Target, molybdopterin synthase small subunit MoaD from Gordonia: MADESTATPRPIPINVRYFAAIADATGCRTETLDVASATVGGLRTAIGDRHGSRAGDLAQLCSVLSGDEMLRDADAAVGGEVDLLPPFAGG

Starting binder, a 94-residue minibinder: SFPVKTLDDLLEEIRKAVKENPGKVKFPGLDFENGLPAAPKGSDFKIELFLDEENGIVIMKVRDEDGEVSIVQFKASPEEMKKLKEELRKIVNQ

Folding the sequences together gives this model.
């Protein structure tokens, strides 16, 4: 539905890896998510929209690894492949 | 999950990985006194280390030969973080 009444933003595919509790909450270890914005905030919102509020709440607490960066700010831009790590994912 | 229990065990794995996989170990986000280590382009990254000094967290990201990724987090004291950075600088300068 491209242009009937309003322009709809094109979704952006992001390949996501989930670790520890966030993998449990989403029920998968990897997936491709379509996000409205290629940012940490857009990613976290898309997780909650797809997997429910528990997963979305956990995603708010996750560190996001994108390329060579560990990102926390919602406005930080992400690449096409990311890793999500809850605060206590270490062994 | 990679079984790293102490900082010394982590450092030994890094030294082994650098020796066995030249150009395939990266230290993203590290700021060394003489600049960041040069990362070779086009190499598979077998081990990446991320340091969150503010929260005392070390993240080791490992990619195996099949492309599967494992991540281990290690909680480091300020003293352990300082020692890790010093040893990483030595590894980079070899």
């Amino acid at each position: 539905m491209a242009d009937e009444s309003t322009a709809t933003p094109r979704p952006i595919p992001i390949n996501v890896r989930y670790f520890a509790a966030i993998a449990d909450a989403t029920g998968c270890r990897t997936e491709t998510l379509d996000v409205a914005s290629a940012t940490v905030g857009g990613l976290r919102t898309a997780i909650g929209d797809r997997h429910g509020s528990r997963a979305g709440d956990l995603a708010q607490l996750c560190s996001v690894l994108s390329g060579d960066e560990m990102l926390r700010d919602a406005d930080a831009a992400v690449g096409g492949e990311v890793d999500l790590l809850p605060p206590f994912a270490g062994g | 999950s990679f079984p790293v229990k102490t900082l010394d065990d982590l450092l030994e794995e890094i030294r082994k990985a650098v020796k066995e996989n030249p150009g395939k170990v990266k230290f993203p986000g590290l700021d060394f006194e003489n600049g960041l280590p040069a990362a070779p382009k086009g190499s598979d990254f077998k081990i990446e280390l991320f340091l969150d000094e503010e929260n005392g967290i070390v993240i080791m990201k490992v990619r195996d030969e099949d492309g599967e990724v494992s991540i281990v987090q290690f909680k480091a004291s300020p003293e352990e973080m300082k020692k890790l950075k010093e040893e990483l600088r030595k590894i980079v300068n070899q």

The site comprised target strand residues Arg17, Phe19, Leu65, Glu69, Met70, Glu81, Asp83 and Leu85 and adjoining loops, including Asp68 and Pro86. The binder covered it with three strands and a loop. All structures and effects on binding described here were computed, and none was tested experimentally. Each candidate was made by mutating the current lead, initially the starting binder, and was compared with it.

Lys61 to Arg with Val69 to Ile ranked worse. In the lead, Lys61 on the second strand formed a salt bridge with target Asp83, and Val69 on the third rested against target Arg17. Both replacements were bulkier, but the candidate could not be placed reliably, leaving the cause unclear.

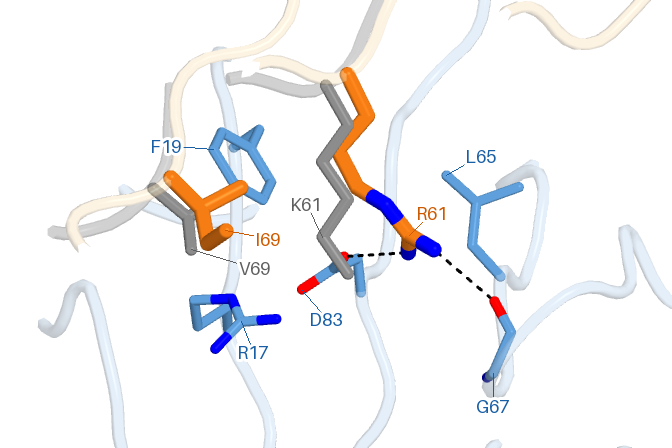
Lys61 to Arg and Val69 to Ile near target Arg17 and Asp83, with old side chains gray, new ones orange and target residues blue. Dashes in these pictures mark polar contacts in a single prediction; the discussion ignores those that don't recur across predictions.

Combining Glu48 to His, Phe50 to Met, Asp52 to Glu and Glu54 to Met gave a poorer predicted binder. On the first strand, His48 removed a negative charge beside target Asp68, and Glu52 paired with target Arg72, which Met54 only grazed. However, Met50 kept only target Leu65 and Asp68, whereas the phenyl ring had also covered Glu69 and Met70. That loss may have outweighed the gains.

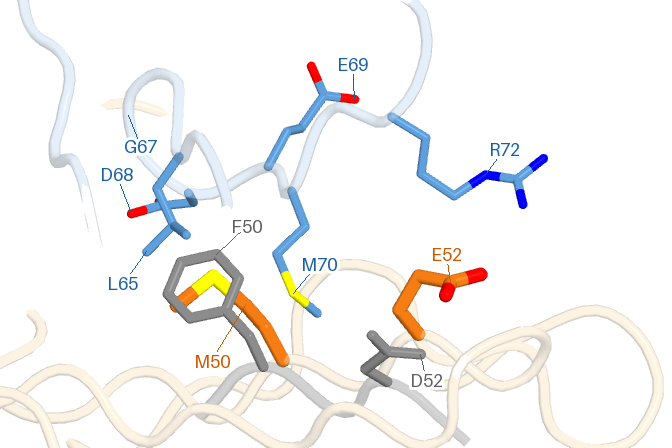
Phe50 to Met and Asp52 to Glu with target Leu65, Asp68, Glu69, Met70 and Arg72.

Ile57 to Glu left predicted affinity essentially unchanged. This second-strand position had no stable partner and gained a salt bridge with target Arg72, while binder Ile71 lost contact with target Asp83. The new ion pair brought no net benefit, and the lead was kept.

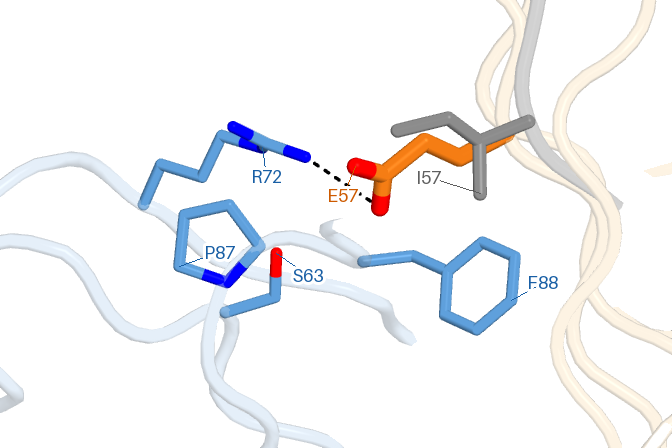
Ile57 to Glu with target Arg72 and Phe88.

Glu54 to Val with Gln73 to Ala ranked far worse. Loop residue Glu54 had no consistent target contact, but third-strand Gln73 lay against target Leu85 and hydrogen-bonded to the Pro86 backbone. Alanine lacks that reach and polarity, making it the likelier cause, although no dependable complex was obtained.

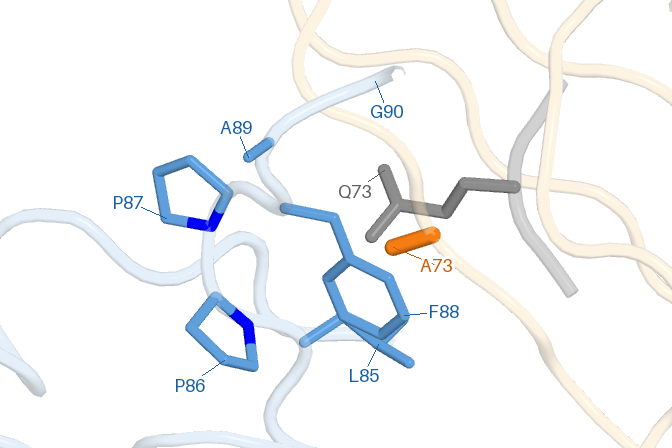
Gln73 to Ala with target Leu85, Pro86 and Phe88.

A candidate carrying Phe50 to Met, Lys61 to Leu, Arg63 to Leu and Val72 to Thr underperformed severely in silico. Its binding mode was uncertain. The leucines removed the charges that had paired with target Asp83 and Glu81, and the ring at position 50 was also gone, so several losses could have contributed. Binder Val72 had made no lasting contact.

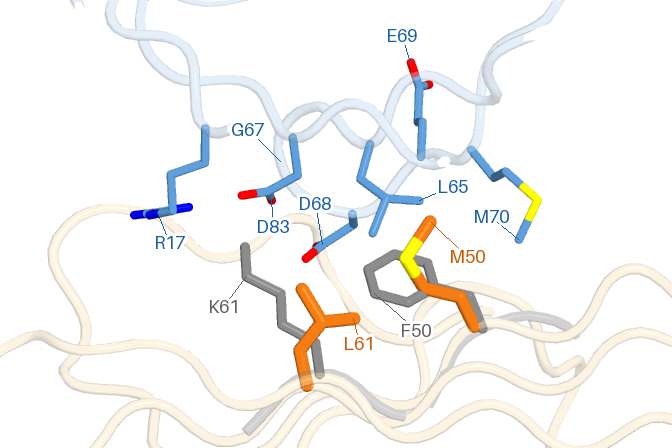
Phe50 to Met and Lys61 to Leu, laid onto the earlier design's pose, with target Leu65, Met70 and Asp83.

Gly42 to Glu ranked about level with the lead and was not retained. Neither residue at this loop position engaged the target consistently.

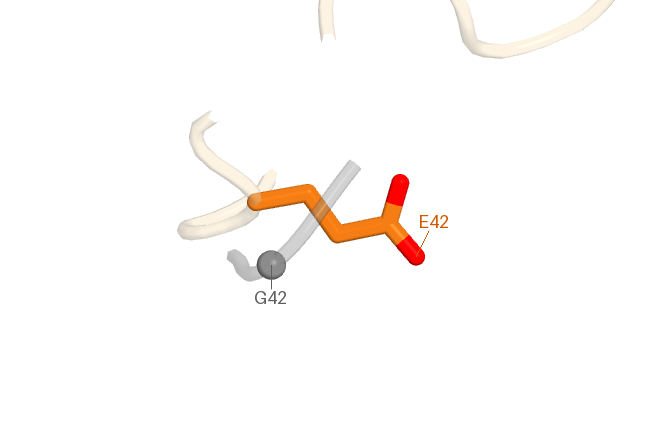
Gly42 to Glu, with no target residue close enough to be drawn.

Glu48 to Lys was predicted to boost binding and became the current lead. The glutamate had placed a negative charge beside target Asp68. Lysine formed a salt bridge there and hydrogen-bonded to the backbone of target Gly67, while binder Ile59 gained contact with target Leu85. Turning repulsion into attraction probably explained the gain.

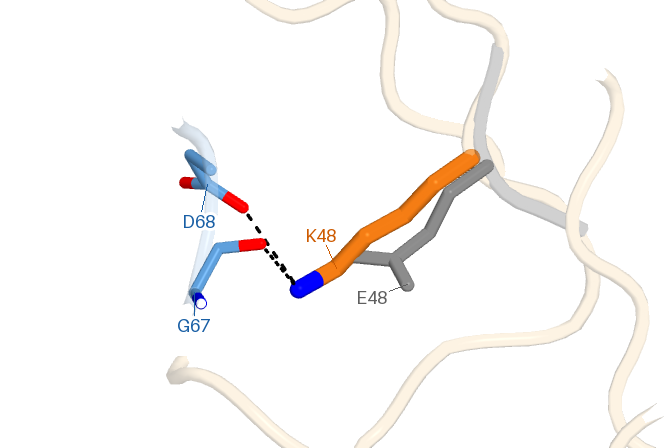
Glu48 to Lys with target Gly67 and Asp68.

With Lys48 to Arg, Ile71 to Met, Gln73 to Met and Lys75 to Gly, predicted affinity was much lower. Arginine preserved the charge at position 48, but the other mutations altered the third strand, where Ile71 had contacted target Phe19, Asp83 and Leu85, Gln73 had bonded to the target Pro86 backbone, and both Gln73 and Lys75 had touched target Phe88. Flexible methionines and a glycine may have loosened this surface, but the model was too uncertain to show it.

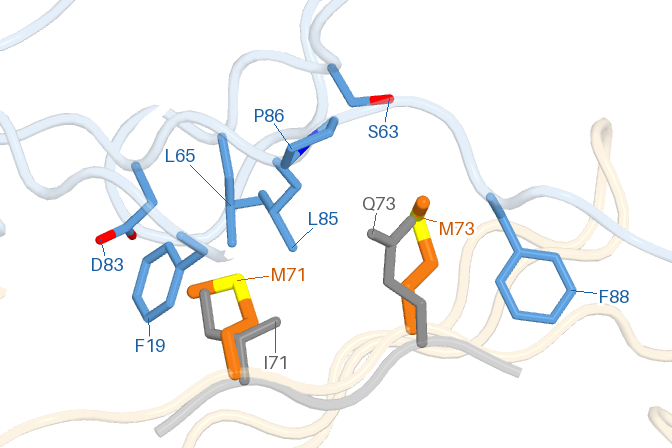
Ile71 to Met and Gln73 to Met with target Phe19, Leu85, Pro86 and Phe88.

Binder Glu68 to Trp ranked worse. The third-strand glutamate had only brushed target Arg29, and tryptophan found no stable partner, while binder Lys26 gained packing against target Asp68. These small changes did not explain the decline.

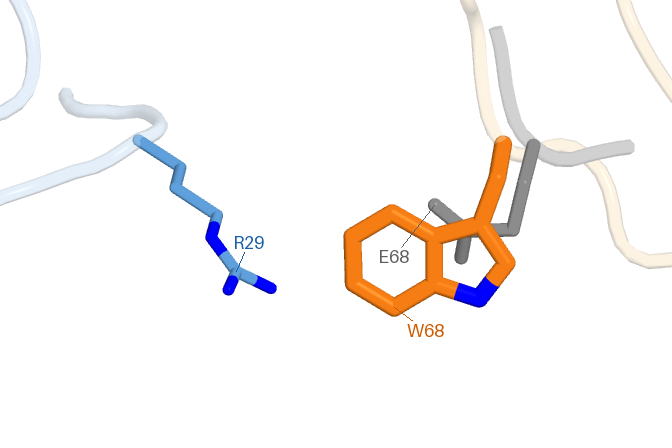
Binder Glu68 to Trp with target Arg29.

Phe50 to Trp was predicted to diminish binding. The indole retained target Leu65, Asp68 and Met70 and added a hydrogen bond to the Asp68 backbone, but lost Glu69. The smaller phenyl ring apparently fitted this patch better.

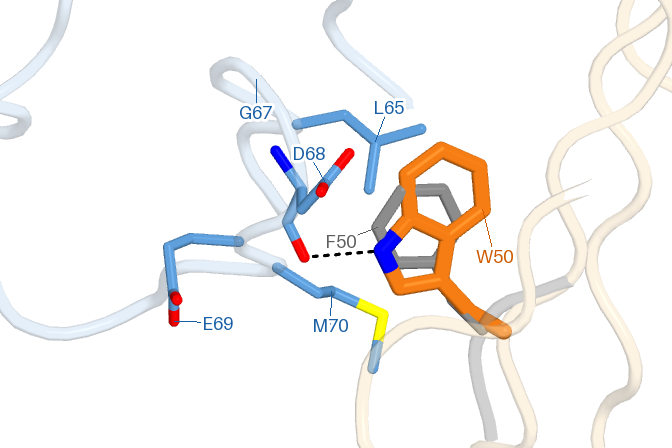
Phe50 to Trp with target Leu65, Asp68, Glu69 and Met70.

Lys26 to Arg made no appreciable difference to the ranking and was set aside. Either side chain reached from this loop to form a salt bridge with target Asp68, suggesting that the two cations were interchangeable here.

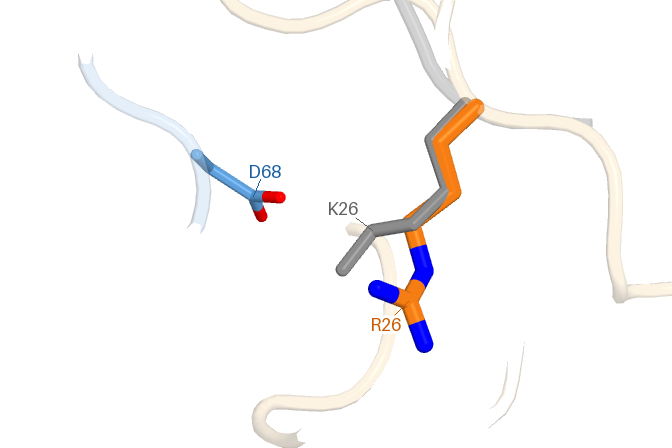
Lys26 to Arg with target Asp68.

Pairing Phe50 to Trp with Val69 to Gln produced a much poorer predicted binder. Trp50 now missed both target Glu69 and Met70, and Gln69 only skimmed target Arg17 and Phe19, whereas valine had packed against Arg17. Because Trp50 alone had cost less, the extra penalty pointed to the glutamine, perhaps too long and polar to sit against the arginine side chain.

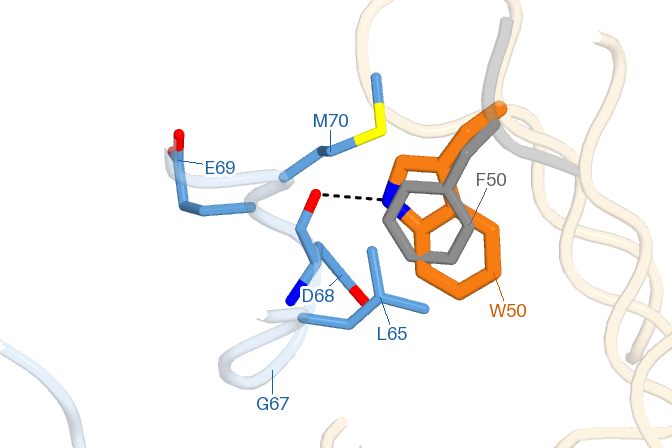
Phe50 to Trp with target Leu65, Asp68, Glu69 and Met70.

Pro28 to Glu, Lys48 to Phe, Phe50 to Trp and Phe74 to His together ranked far worse. Glu28 put a negative charge where the loop proline had rested on target Asp68, and Phe48 touched that aspartate without the lysine's salt bridge or its bond to target Gly67. Trp50 again missed target Glu69, binder Asp52 lost target Met70, and position 74 stayed peripheral. Poorer charge matching around target Asp68 plausibly compounded the tryptophan penalty.

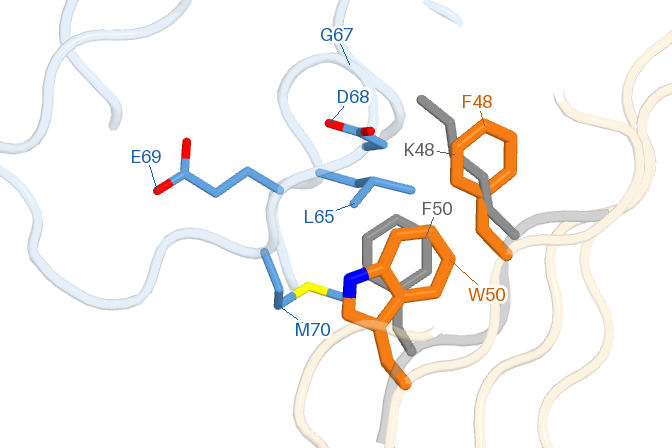
Phe50 to Trp and Lys48 to Phe with target Leu65, Gly67, Asp68 and Met70.

Asn55 to Leu with binder Glu68 to Asp performed much like the lead in silico and was not kept. Loop position 55 remained in marginal contact with target Arg72, and the shorter acid lost only a faint contact with target Arg29.

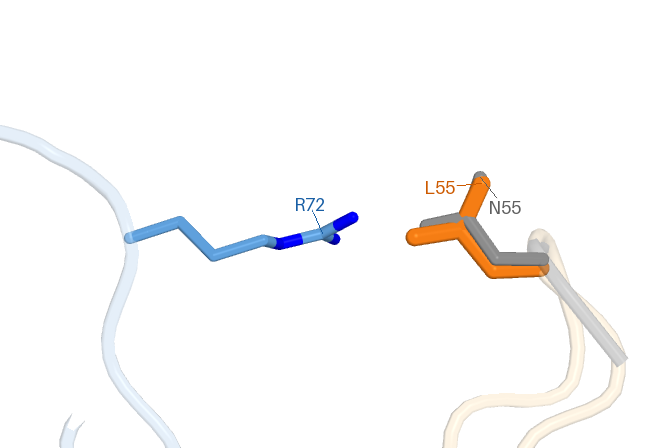
Asn55 to Leu with target Arg72.

Lys61 to Glu, Val69 to Gln, Ile71 to Leu and Gln73 to Phe were jointly predicted to diminish binding greatly. No trustworthy complex emerged. Glu61 would have faced target Asp83 with the same charge, and Phe73 could not have donated a side-chain hydrogen bond to target Pro86. The contacts of binder positions 69 and 71 with target Arg17, Phe19 and Leu85 were also at stake, so no single cause could be assigned.

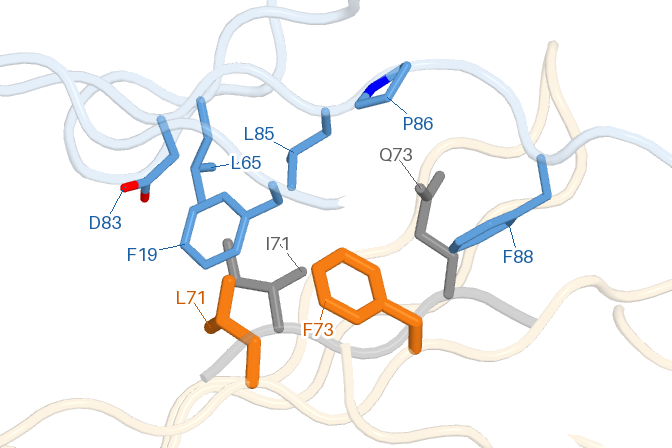
Ile71 to Leu and Gln73 to Phe with target Phe19, Leu85, Pro86 and Phe88.

Gly42 to Glu with Phe74 to Leu outperformed the current lead in silico and replaced it. Glu42 now lay near the like charges of target Glu81 and Asp83, and third-strand Leu74, like the phenylalanine, scarcely reached target Phe88. These contacts did not account for the gain. Glu42 alone had been neutral in an earlier lead, and Leu74 was never examined separately.

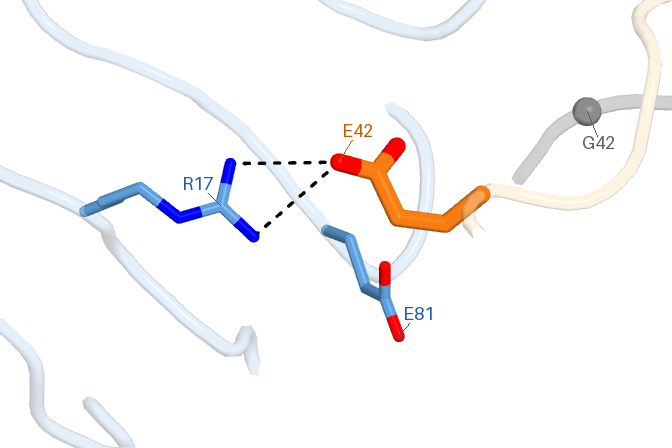
Gly42 to Glu with target Arg17 and Glu81, the old binder laid onto the new pose.

The combination of Lys26 to Arg, Lys48 to Arg, Ser70 to His and Lys75 to Pro was a better predicted binder and was carried forward. Arg26 formed a salt bridge with target Asp68, which Lys26 no longer held steadily in this lead. Arg48 kept the lysine's salt bridge and hydrogen bond and also lay against target Gly67. His70 remained at the fringe of target Phe19, and Pro75 preserved contact with target Phe88. Binder Lys61 and Gln73 gained packing on target Asp83 and Leu85, respectively. A closer hold on the target Gly67–Asp68 loop may have helped, but the contributions were not separable, and Arg26 alone had earlier been neutral.

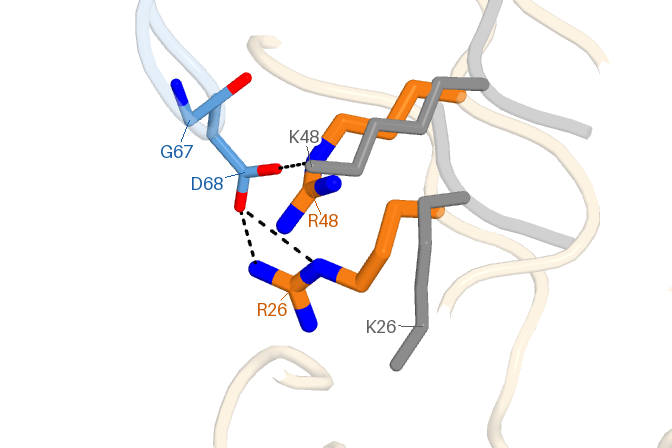
Lys48 to Arg and Lys26 to Arg with target Gly67 and Asp68.

This candidate was the best overall: SFPVKTLDDLLEEIRKAVKENPGKVRFPGLDFENGLPAAPKESDFKIRLFLDEENGIVIMKVRDEDGEVHIVQLPASPEEMKKLKEELRKIVNQ

It ranked far better than the starting binder and had a confidently modeled interface. It differed from the start at Arg26, Glu42, Arg48, His70, Leu74 and Pro75. In its model, binder Glu42 and Asp52 also formed salt bridges with target Arg17 and Arg72, respectively, while binder Arg63 no longer paired with target Glu81.

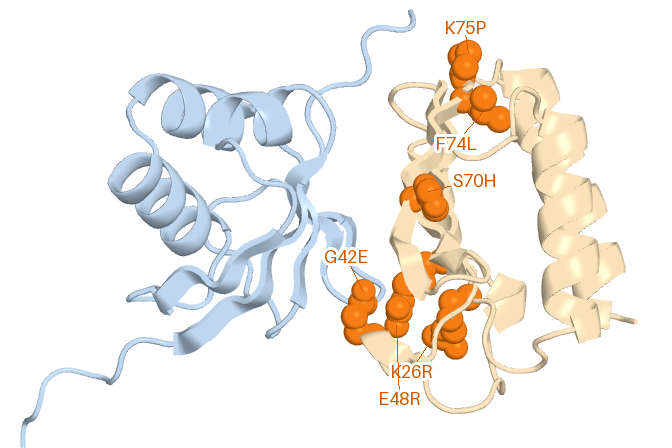
The final complex, with the target pale blue, the binder pale orange and side chains that differ from the start as orange spheres.

Overall, the predictions favored lysine or arginine at binder positions 26 and 48 facing target Asp68, with the charge reversal at 48 giving the clearest isolated gain. They favored phenylalanine at 50 over the target Leu65–Met70 patch and a compact valine at 69 against target Arg17. Every lead also kept Lys61 opposite target Asp83, Ile71 on target Phe19 and Leu85, and Gln73 beside target Leu85 and Pro86, although these were mutated only in combinations. The predictions disfavored acidic side chains near target Asp68, tryptophan at binder positions 50 or 68, and glutamine at 69. An added hydrogen bond or peripheral salt bridge was not in itself enough to raise predicted affinity.